The binder covers a surface of maltose O-acetyltransferase made of short strands and their neighbouring loops. Nothing here has been tested experimentally: the structures and all changes in binding are a model's predictions.

Target sequence: MGGVNLNSLTCCYIKNKFYMDIAKVLYIGNGVFMNKNVSLEGEGTVMIGDGVKIGPNVQFITTNHLDGSDEVKDIYIGNNVWIGANCIILPGSIIEENINIAAGSIVRGKILDGKLWAGNPAIKKR

Starting 68-residue minibinder: SLSLNSPEAVKKFNPAAILVFRSGDLSKPIVSEPEAVLDRLPPDYRLIQEDHFTFEGEPRALLIYKRR

A model of the two together, with the target as the first chain:
Amino acid sequence: MGGVNLNSLTCCYIKNKFYMDIAKVLYIGNGVFMNKNVSLEGEGTVMIGDGVKIGPNVQFITTNHLDGSDEVKDIYIGNNVWIGANCIILPGSIIEENINIAAGSIVRGKILDGKLWAGNPAIKKR
Amino acid sequence: SLSLNSPEAVKKFNPAAILVFRSGDLSKPIVSEPEAVLDRLPPDYRLIQEDHFTFEGEPRALLIYKRR
Repeated sequence: MGGVNLNSLTCCYIKNKFYMDIAKVLYIGNGVFMNKNVSLEGEGTVMIGDGVKIGPNVQFITTNHLDGSDEVKDIYIGNNVWIGANCIILPGSIIEENINIAAGSIVRGKILDGKLWAGNPAIKKR
Repeated sequence: SLSLNSPEAVKKFNPAAILVFRSGDLSKPIVSEPEAVLDRLPPDYRLIQEDHFTFEGEPRALLIYKRR
């Protein structure tokens, strides 16, 4: 809907205003749901596992602009992850399977276990 | 760290689909690291959609590959 036709992508339900930057690769699993205004930014690769649910206005950022140089790091989202509304997923983030990220969280680094992570930066809550 | 742009990563994660947003001039060599994965995709992926359009004054393409 957001400027490109995704109708052939029958494995997934992606709502309107989806954005992908130039020279970007997305690996996506079966049964993925993306709410409106999800964006993939930067030149890195994003991998989204099976059954992932992504809330509205979630941003995946794969490029880090530091001191006049760009650093590109890929993002991995494991199976059955639920990312709440308005989350920002920073370059190099890893979220392993079966984890929920509370709405409004900033994710950086590795989220390898637990059930719920939240905050800026996101920390394990349960 | 293993780059997600390798044949090994594709085999490990076994994605249902791969979406590539690249330059619309497909006759030119792929020089970007993310797009280079297209040269090495496992044989069970097939191109199911190829859209060409202009974005911000530049030719662009969206390629969608799906696992059989």

The binder's first strand pairs with the backbone of target Ala23, Lys24, Leu26 and Ile28, while its N-terminal loop and first helix cover target Tyr27, Met47 and Tyr76. Each variant makes swaps in the reference, the best binder so far, and is compared with it.

## Variant 1

Problem: What do Leu4Tyr in the N-terminal loop and Phe21Tyr in the first strand do?

Solution: The variant is predicted to bind more tightly and becomes the reference. Tyr4 reaches target Tyr76, giving up Thr45 and a backbone hydrogen bond to Asp74. Tyr21 keeps an aromatic ring against target Met20, Asp21 and Ile22. Either swap could be responsible.

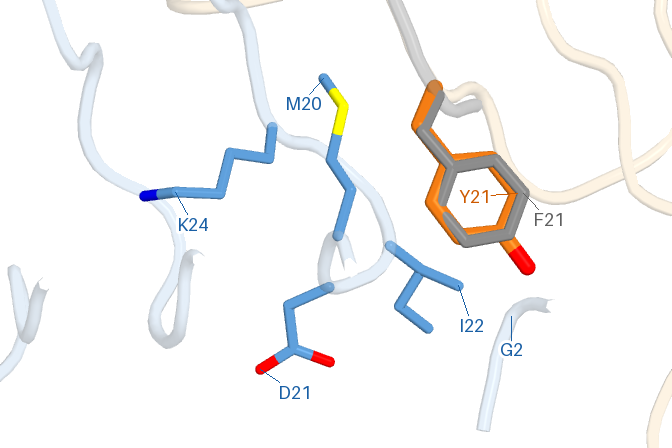
Phe21Tyr, old side chain gray and new orange, with target Met20, Asp21 and Ile22 in blue. Each close-up shows one of several predicted models, with close polar atoms joined by dashes; the discussion ignores those that don't recur across predictions.

## Variant 2

Problem: How do two new charges, Asn5Asp and Leu19Arg, fare?

Solution: Predicted binding is far weaker, with no reliable placement. In the reference, Asn5 hydrogen-bonds to target Thr45, and first-strand Leu19 nestles against target Leu9, Met20 and Leu26. That greasy patch probably suits arginine poorly.

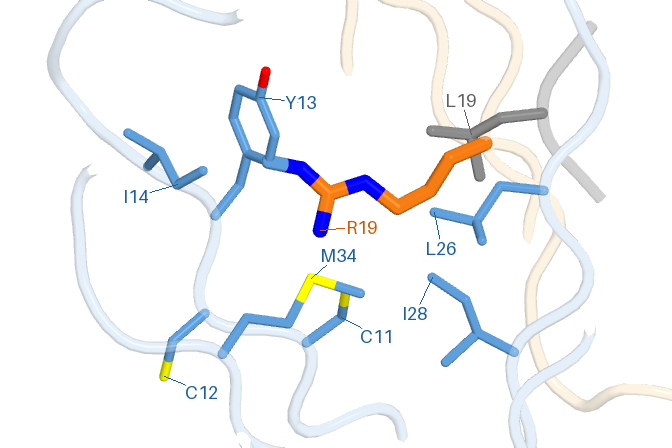
Leu19Arg with target Cys11, Leu26, Ile28 and Met34.

## Variant 3

Problem: What follows from Tyr4Glu, Ile18Arg, Phe53Ile and Arg60Gln?

Solution: This design is predicted to bind much more weakly, and its position is uncertain. Tyr4 ordinarily covers target Met47, Asp74 and Tyr76, Ile18 meets target Tyr27, and Arg60 meets target Ile22. Charging the first two positions plausibly spoils their packing, especially with glutamate near an aspartate.

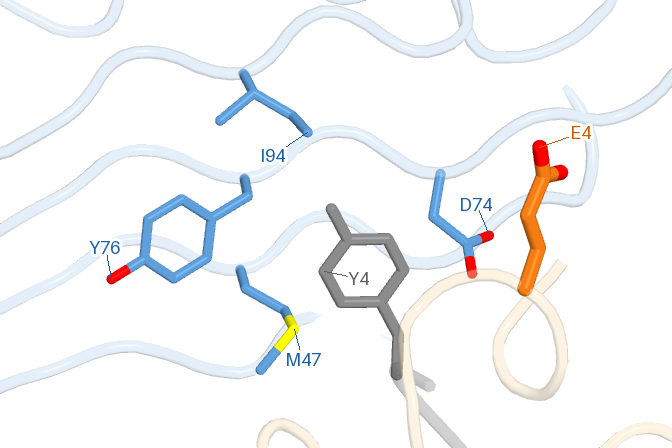
Tyr4Glu, overlaid on the reference pose, with target Met47, Asp74 and Tyr76.

## Variant 4

Problem: What about Ala16Thr and Ser23Tyr, at opposite ends of the first strand?

Solution: Predicted binding is essentially unchanged, so the reference stays. Thr16 adds a hydrogen bond to the backbone of target Asn30, and Tyr23 bonds to target Lys24 and Glu43. Binder Tyr21 loses its hold on target Ile22 and Ala23, perhaps cancelling those gains.

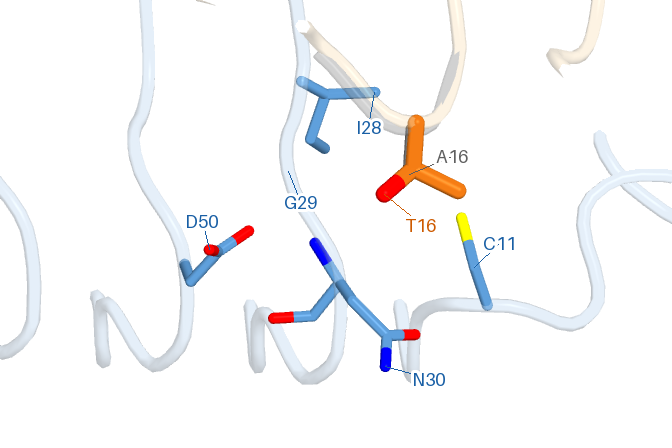
Ala16Thr beside target Cys11, Gly29 and Asn30.

## Variant 5

Problem: How does the binder respond to Phe13Asp in the first helix and Gln49Met in the second strand?

Solution: It is predicted to bind far more weakly. Phe13 spans a patch including target Tyr27, Met47 and Tyr76, whereas the small, charged aspartate retains only Met47. Met49 still touches target Ser8 but cannot reproduce glutamine's hydrogen bonds to Ser8 and the target's Asn5 backbone.

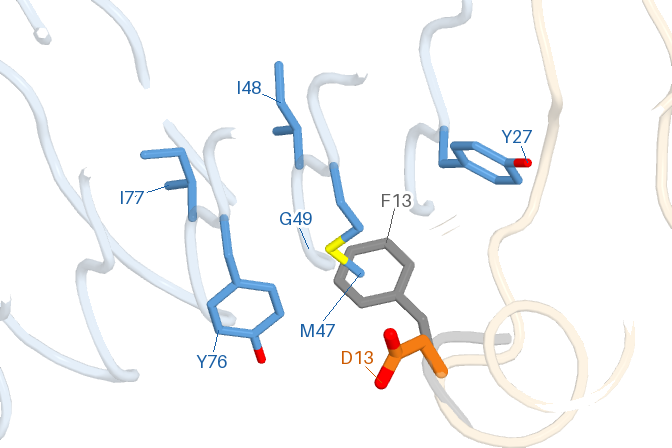
Phe13Asp with target Tyr27, Met47 and Tyr76.

## Variant 6

Problem: What happens with Pro15Met, Tyr21Leu, Glu35Ile and Gln49Thr?

Solution: Much weaker binding is predicted. Met15 adds contacts with target Ile28 and Met47, and Leu21 keeps tyrosine's partners. However, the shorter Thr49 misses target Asn5, and binder Tyr4 loses its backbone bond to target Tyr27. These losses may outweigh the extra packing.

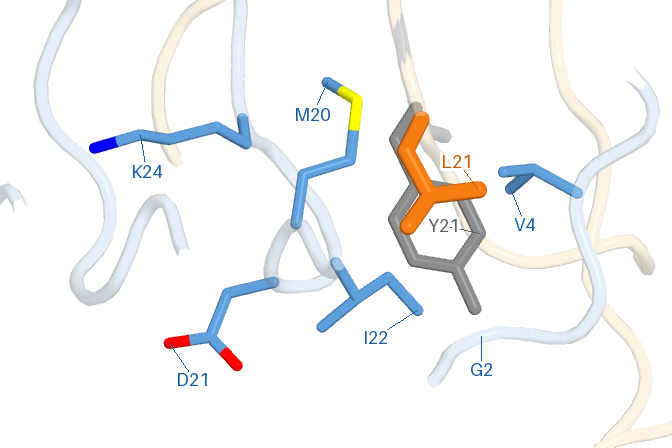
Tyr21Leu beside target Met20, Asp21 and Ile22.

## Variant 7

Problem: How does Ala16Thr fare alongside Asp51His and Arg60Leu, in the second and third strands?

Solution: The combination is predicted to bind far more weakly. Thr16 again bonds to target Asn30, Leu60 retains target Ile22, and His51 makes no lasting contact. Binder Tyr4 and Ile48 slip off target Tyr76 and Ser8, respectively. Since variant 4 tolerates Thr16, the other swaps are likelier causes.

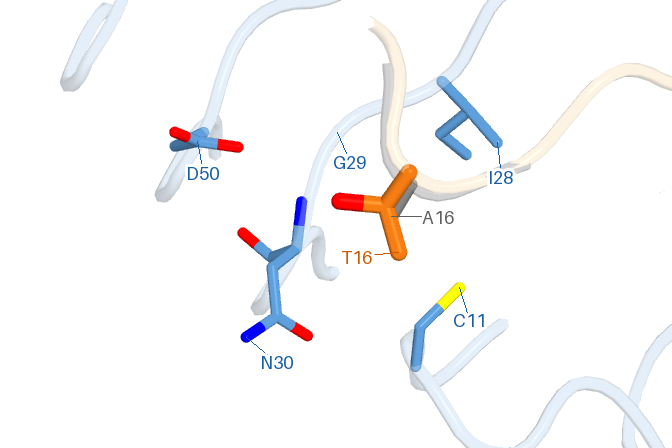
Ala16Thr with target Cys11, Ile28 and Asn30.

## Variant 8

Problem: What comes of Tyr4Ser, Pro15Leu, Pro34Phe and Gln49Asn?

Solution: Modelled binding weakens sharply, and the binder shifts. Leu15 adds target Ile28 and Phe34 rests on target Ala23 and Val25, but little Ser4 loses tyrosine's contacts and Asn49 loses glutamine's hydrogen bonds. Both may be too short.

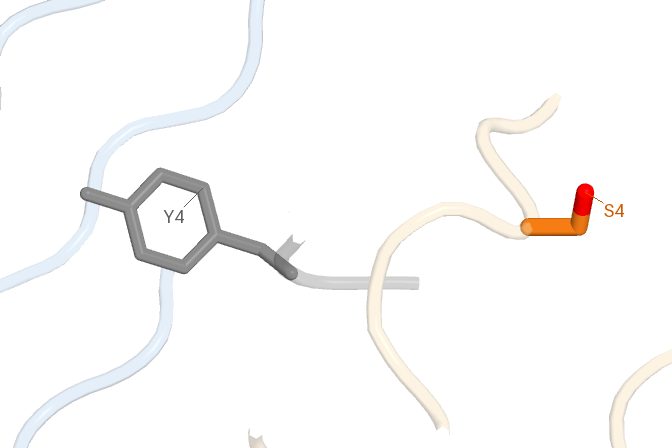
Tyr4Ser, with the old binder overlaid on the new pose and no target residue near enough to draw.

## Variant 9

Problem: What do Ile30Met in a loop and Pro34Ala in the second helix change?

Solution: The design is predicted to bind more tightly, and both swaps carry forward. Ala34 settles against target Val25, which proline only grazes, while position 30 stays off the interface. A small, helix-friendly residue may fit better here, though its effect is not isolated.

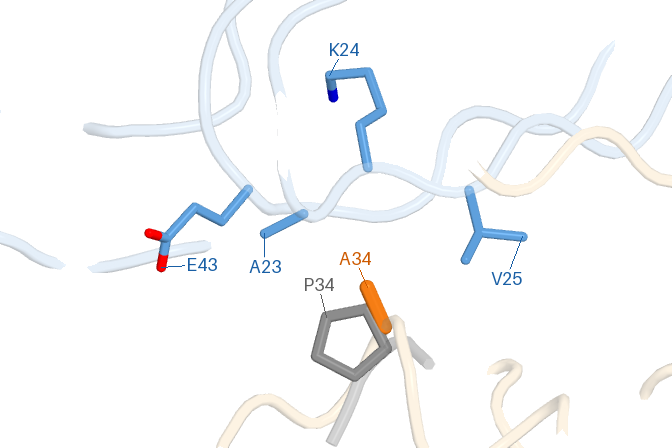
Pro34Ala near target Ala23 and Val25.

## Variant 10

Problem: Where do Leu2Ile, Tyr4Leu, Ser23Glu and Phe55Gly lead?

Solution: Tighter binding is predicted, making this the reference. Ile2 lies against target Tyr76 and Ile94. The restored Leu4 fits against target Thr45, Val46 and Met47, with backbone hydrogen bonds to Tyr27 and Asp74. Glu23 remains peripheral and Gly55 gives up target Met1, so better hydrophobic seating of the N-terminal loop is a plausible explanation.

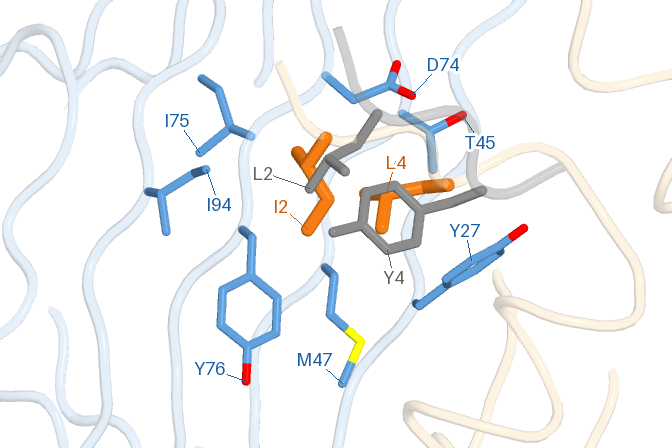
Tyr4Leu and Leu2Ile with target Met47, Asp74, Tyr76 and Ile94.

## Variant 11

Problem: What results from Phe13Lys with Arg40Pro?

Solution: The pair is predicted to bind much more weakly. Lys13 keeps phenylalanine's contacts with target Met47 and Tyr76 and hydrogen-bonds to the latter, but binder Leu4 loses its backbone bonds to the target. Position 40 lies off the interface, where proline may disrupt the second helix.

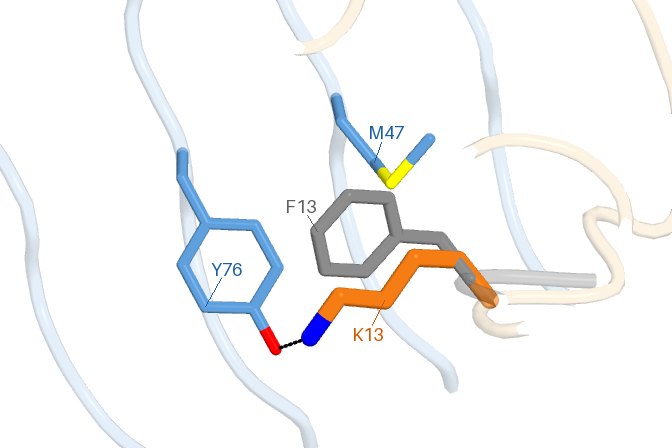
Phe13Lys beside target Met47 and Tyr76.

## Variant 12

Problem: And if Phe13Lys comes with Ser3Asp?

Solution: Predicted binding is weaker than the reference's. Lys13 makes the same contacts, and binder Leu4 again loses its backbone bonds. Ser3 brushes target Asp74 whereas Asp3 does not, possibly because like charges repel.

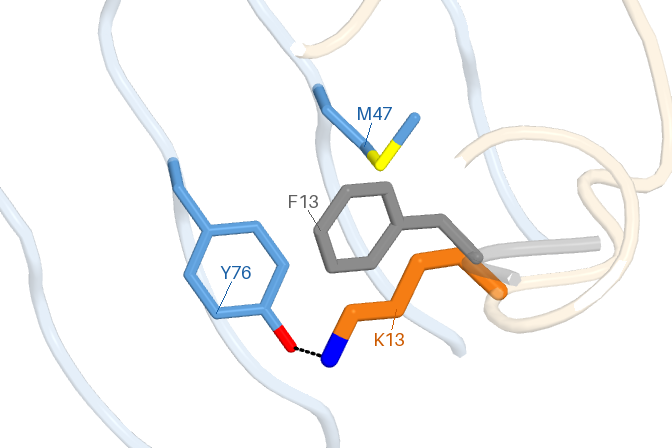
Phe13Lys with target Met47 and Tyr76.

## Variant 13

Problem: What does Phe13Lys do with the helix swaps Ala9Asp and Pro42Leu?

Solution: This variant is predicted to bind more tightly and takes over as the reference. Lys13 again offers target Met47 and Tyr76 a long hydrocarbon stem with a hydrogen-bonding tip. Binder Ser1, Val10 and Leu41 gain target Lys110, Met47 and Tyr27, respectively. Neither Asp9 nor Leu42 steadily touches the target, but removing proline may help the second helix settle. Binder Leu4 loses its backbone bonds here too, so that loss alone cannot explain the previous two outcomes.

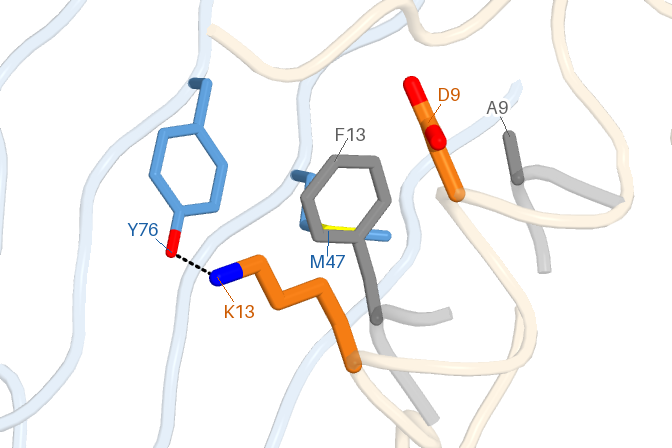
Phe13Lys and Ala9Asp, shown with target Met47 and Tyr76.

## Variant 14

Problem: How do the strand swaps Leu19Tyr, Arg22Met, Ile48Gln and Ile64Ser fare?

Solution: Binding is expected to be far weaker, and no dependable pose emerges. Tyrosine may crowd leucine's site among target Leu9, Met20 and Leu26. Polar residues also replace Ile48 and Ile64 near target Ser8, which could unsettle the binder's sheet.

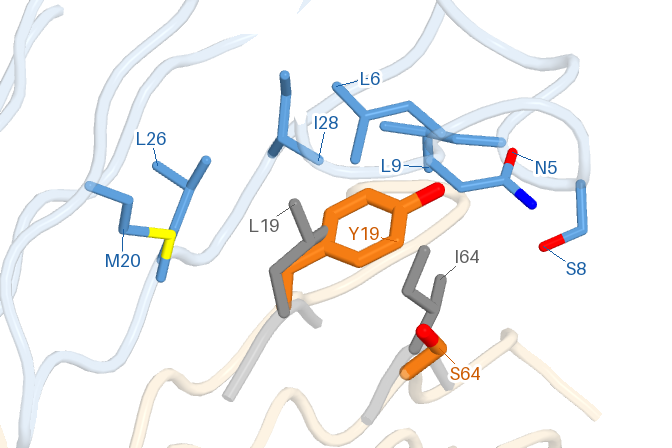
Leu19Tyr and Ile64Ser, overlaid on the reference pose, with target Ser8, Leu9, Met20 and Leu26.

## Variant 15

Problem: What is the effect of Leu4Ile, Tyr21Gln, Arg22Tyr and Val37Ile?

Solution: The binder is predicted to bind much more weakly. Ile4 keeps leucine's partners, while Tyr22 and Ile37 remain marginal. Gln21 trades contact with target Met1 for a hydrogen bond to the Met20 backbone, and binder Ser1 releases target Lys110. Losing the aromatic ring may matter, but the contacts hardly explain so large a drop.

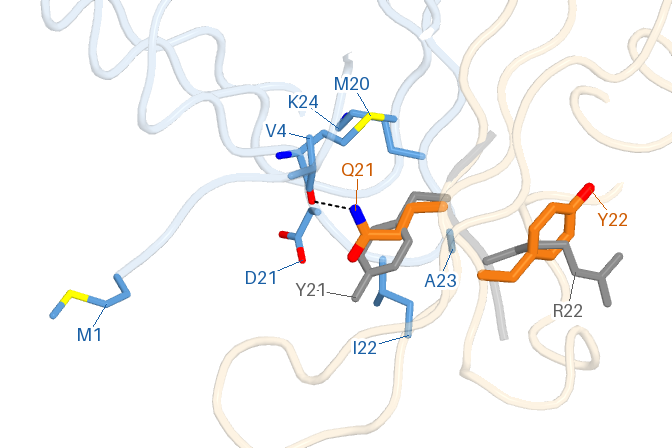
Tyr21Gln and Arg22Tyr near target Met1, Met20 and Ile22.

## Variant 16

Problem: What happens with the larger side chains of Pro15Met, Ala16Met, Leu19Tyr and Leu41Trp?

Solution: Computed binding falls steeply, and the binder cannot be placed with confidence. In the reference, Pro15 and Leu41 touch target Tyr27, while Ala16 and Leu19 pair with target Ile28 and Leu26. Added bulk may prevent the strands from meeting.

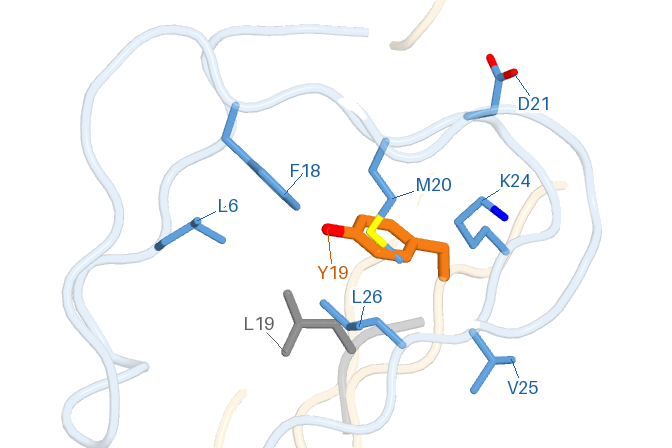
Leu19Tyr, overlaid on the reference pose, with target Met20 and Leu26.

## Variant 17

Problem: What do Val10Tyr, Leu19Val and Lys66His bring?

Solution: The design is predicted to bind more weakly. Val19 preserves the strand pairing but no longer reaches target Leu9. Tyr10 gains target Thr45 as binder Leu4 loses Thr45 and Asp74, suggesting competition for space. His66 only skims the target.

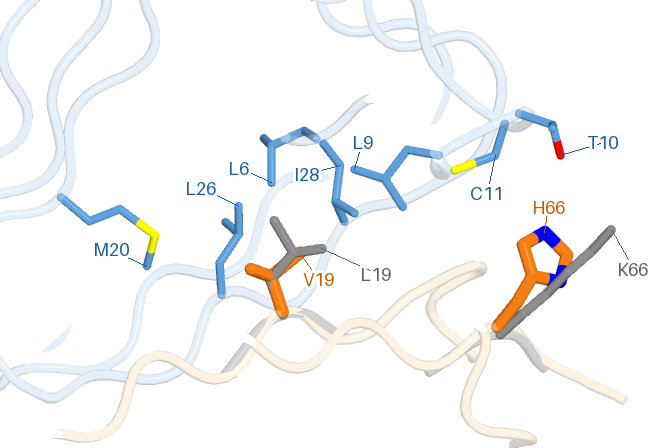
Leu19Val and Lys66His with target Leu9, Thr10, Met20 and Leu26.

## What the target wants

The best design is variant 13, which builds on variants 1, 9 and 10 and is predicted to bind far more tightly than the start.

Final sequence: SISLNSPEDVKKKNPAAILVYREGDLSKPMVSEAEAVLDRLLPDYRLIQEDHFTGEGEPRALLIYKRR

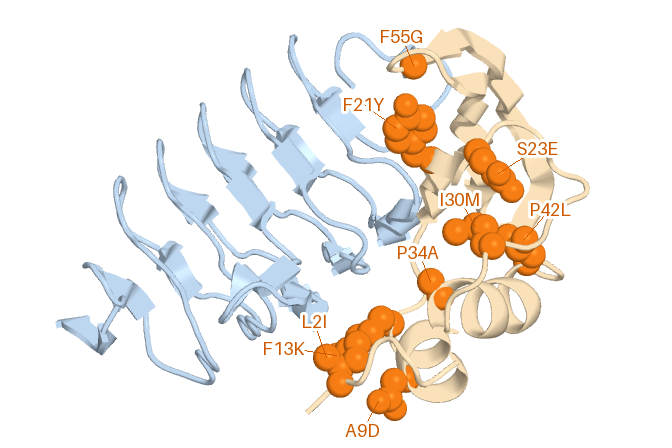
The final complex, target pale blue and binder pale orange, with side chains that differ from the start as orange spheres.

Because swaps always come in groups, preferences at single positions are inferences. The predictions favor a binder strand paired along target Ala23 to Ile28, with a small residue at position 16, hydrophobic Ile18 against target Tyr27, leucine at 19 and an aromatic ring at 21. Binder Gln49 has the reach and polarity to bond with both target Asn5 and Ser8.

Around target Met47 and Tyr76, the predictions favor hydrophobic side chains at binder positions 2, 4 and 10, with phenylalanine or, in suitable company, lysine at 13. They disfavor charged, bulkier or shorter replacements for binder Leu19, acids at 3, 4 or 13, replacing Gln49, and a new proline within the second helix.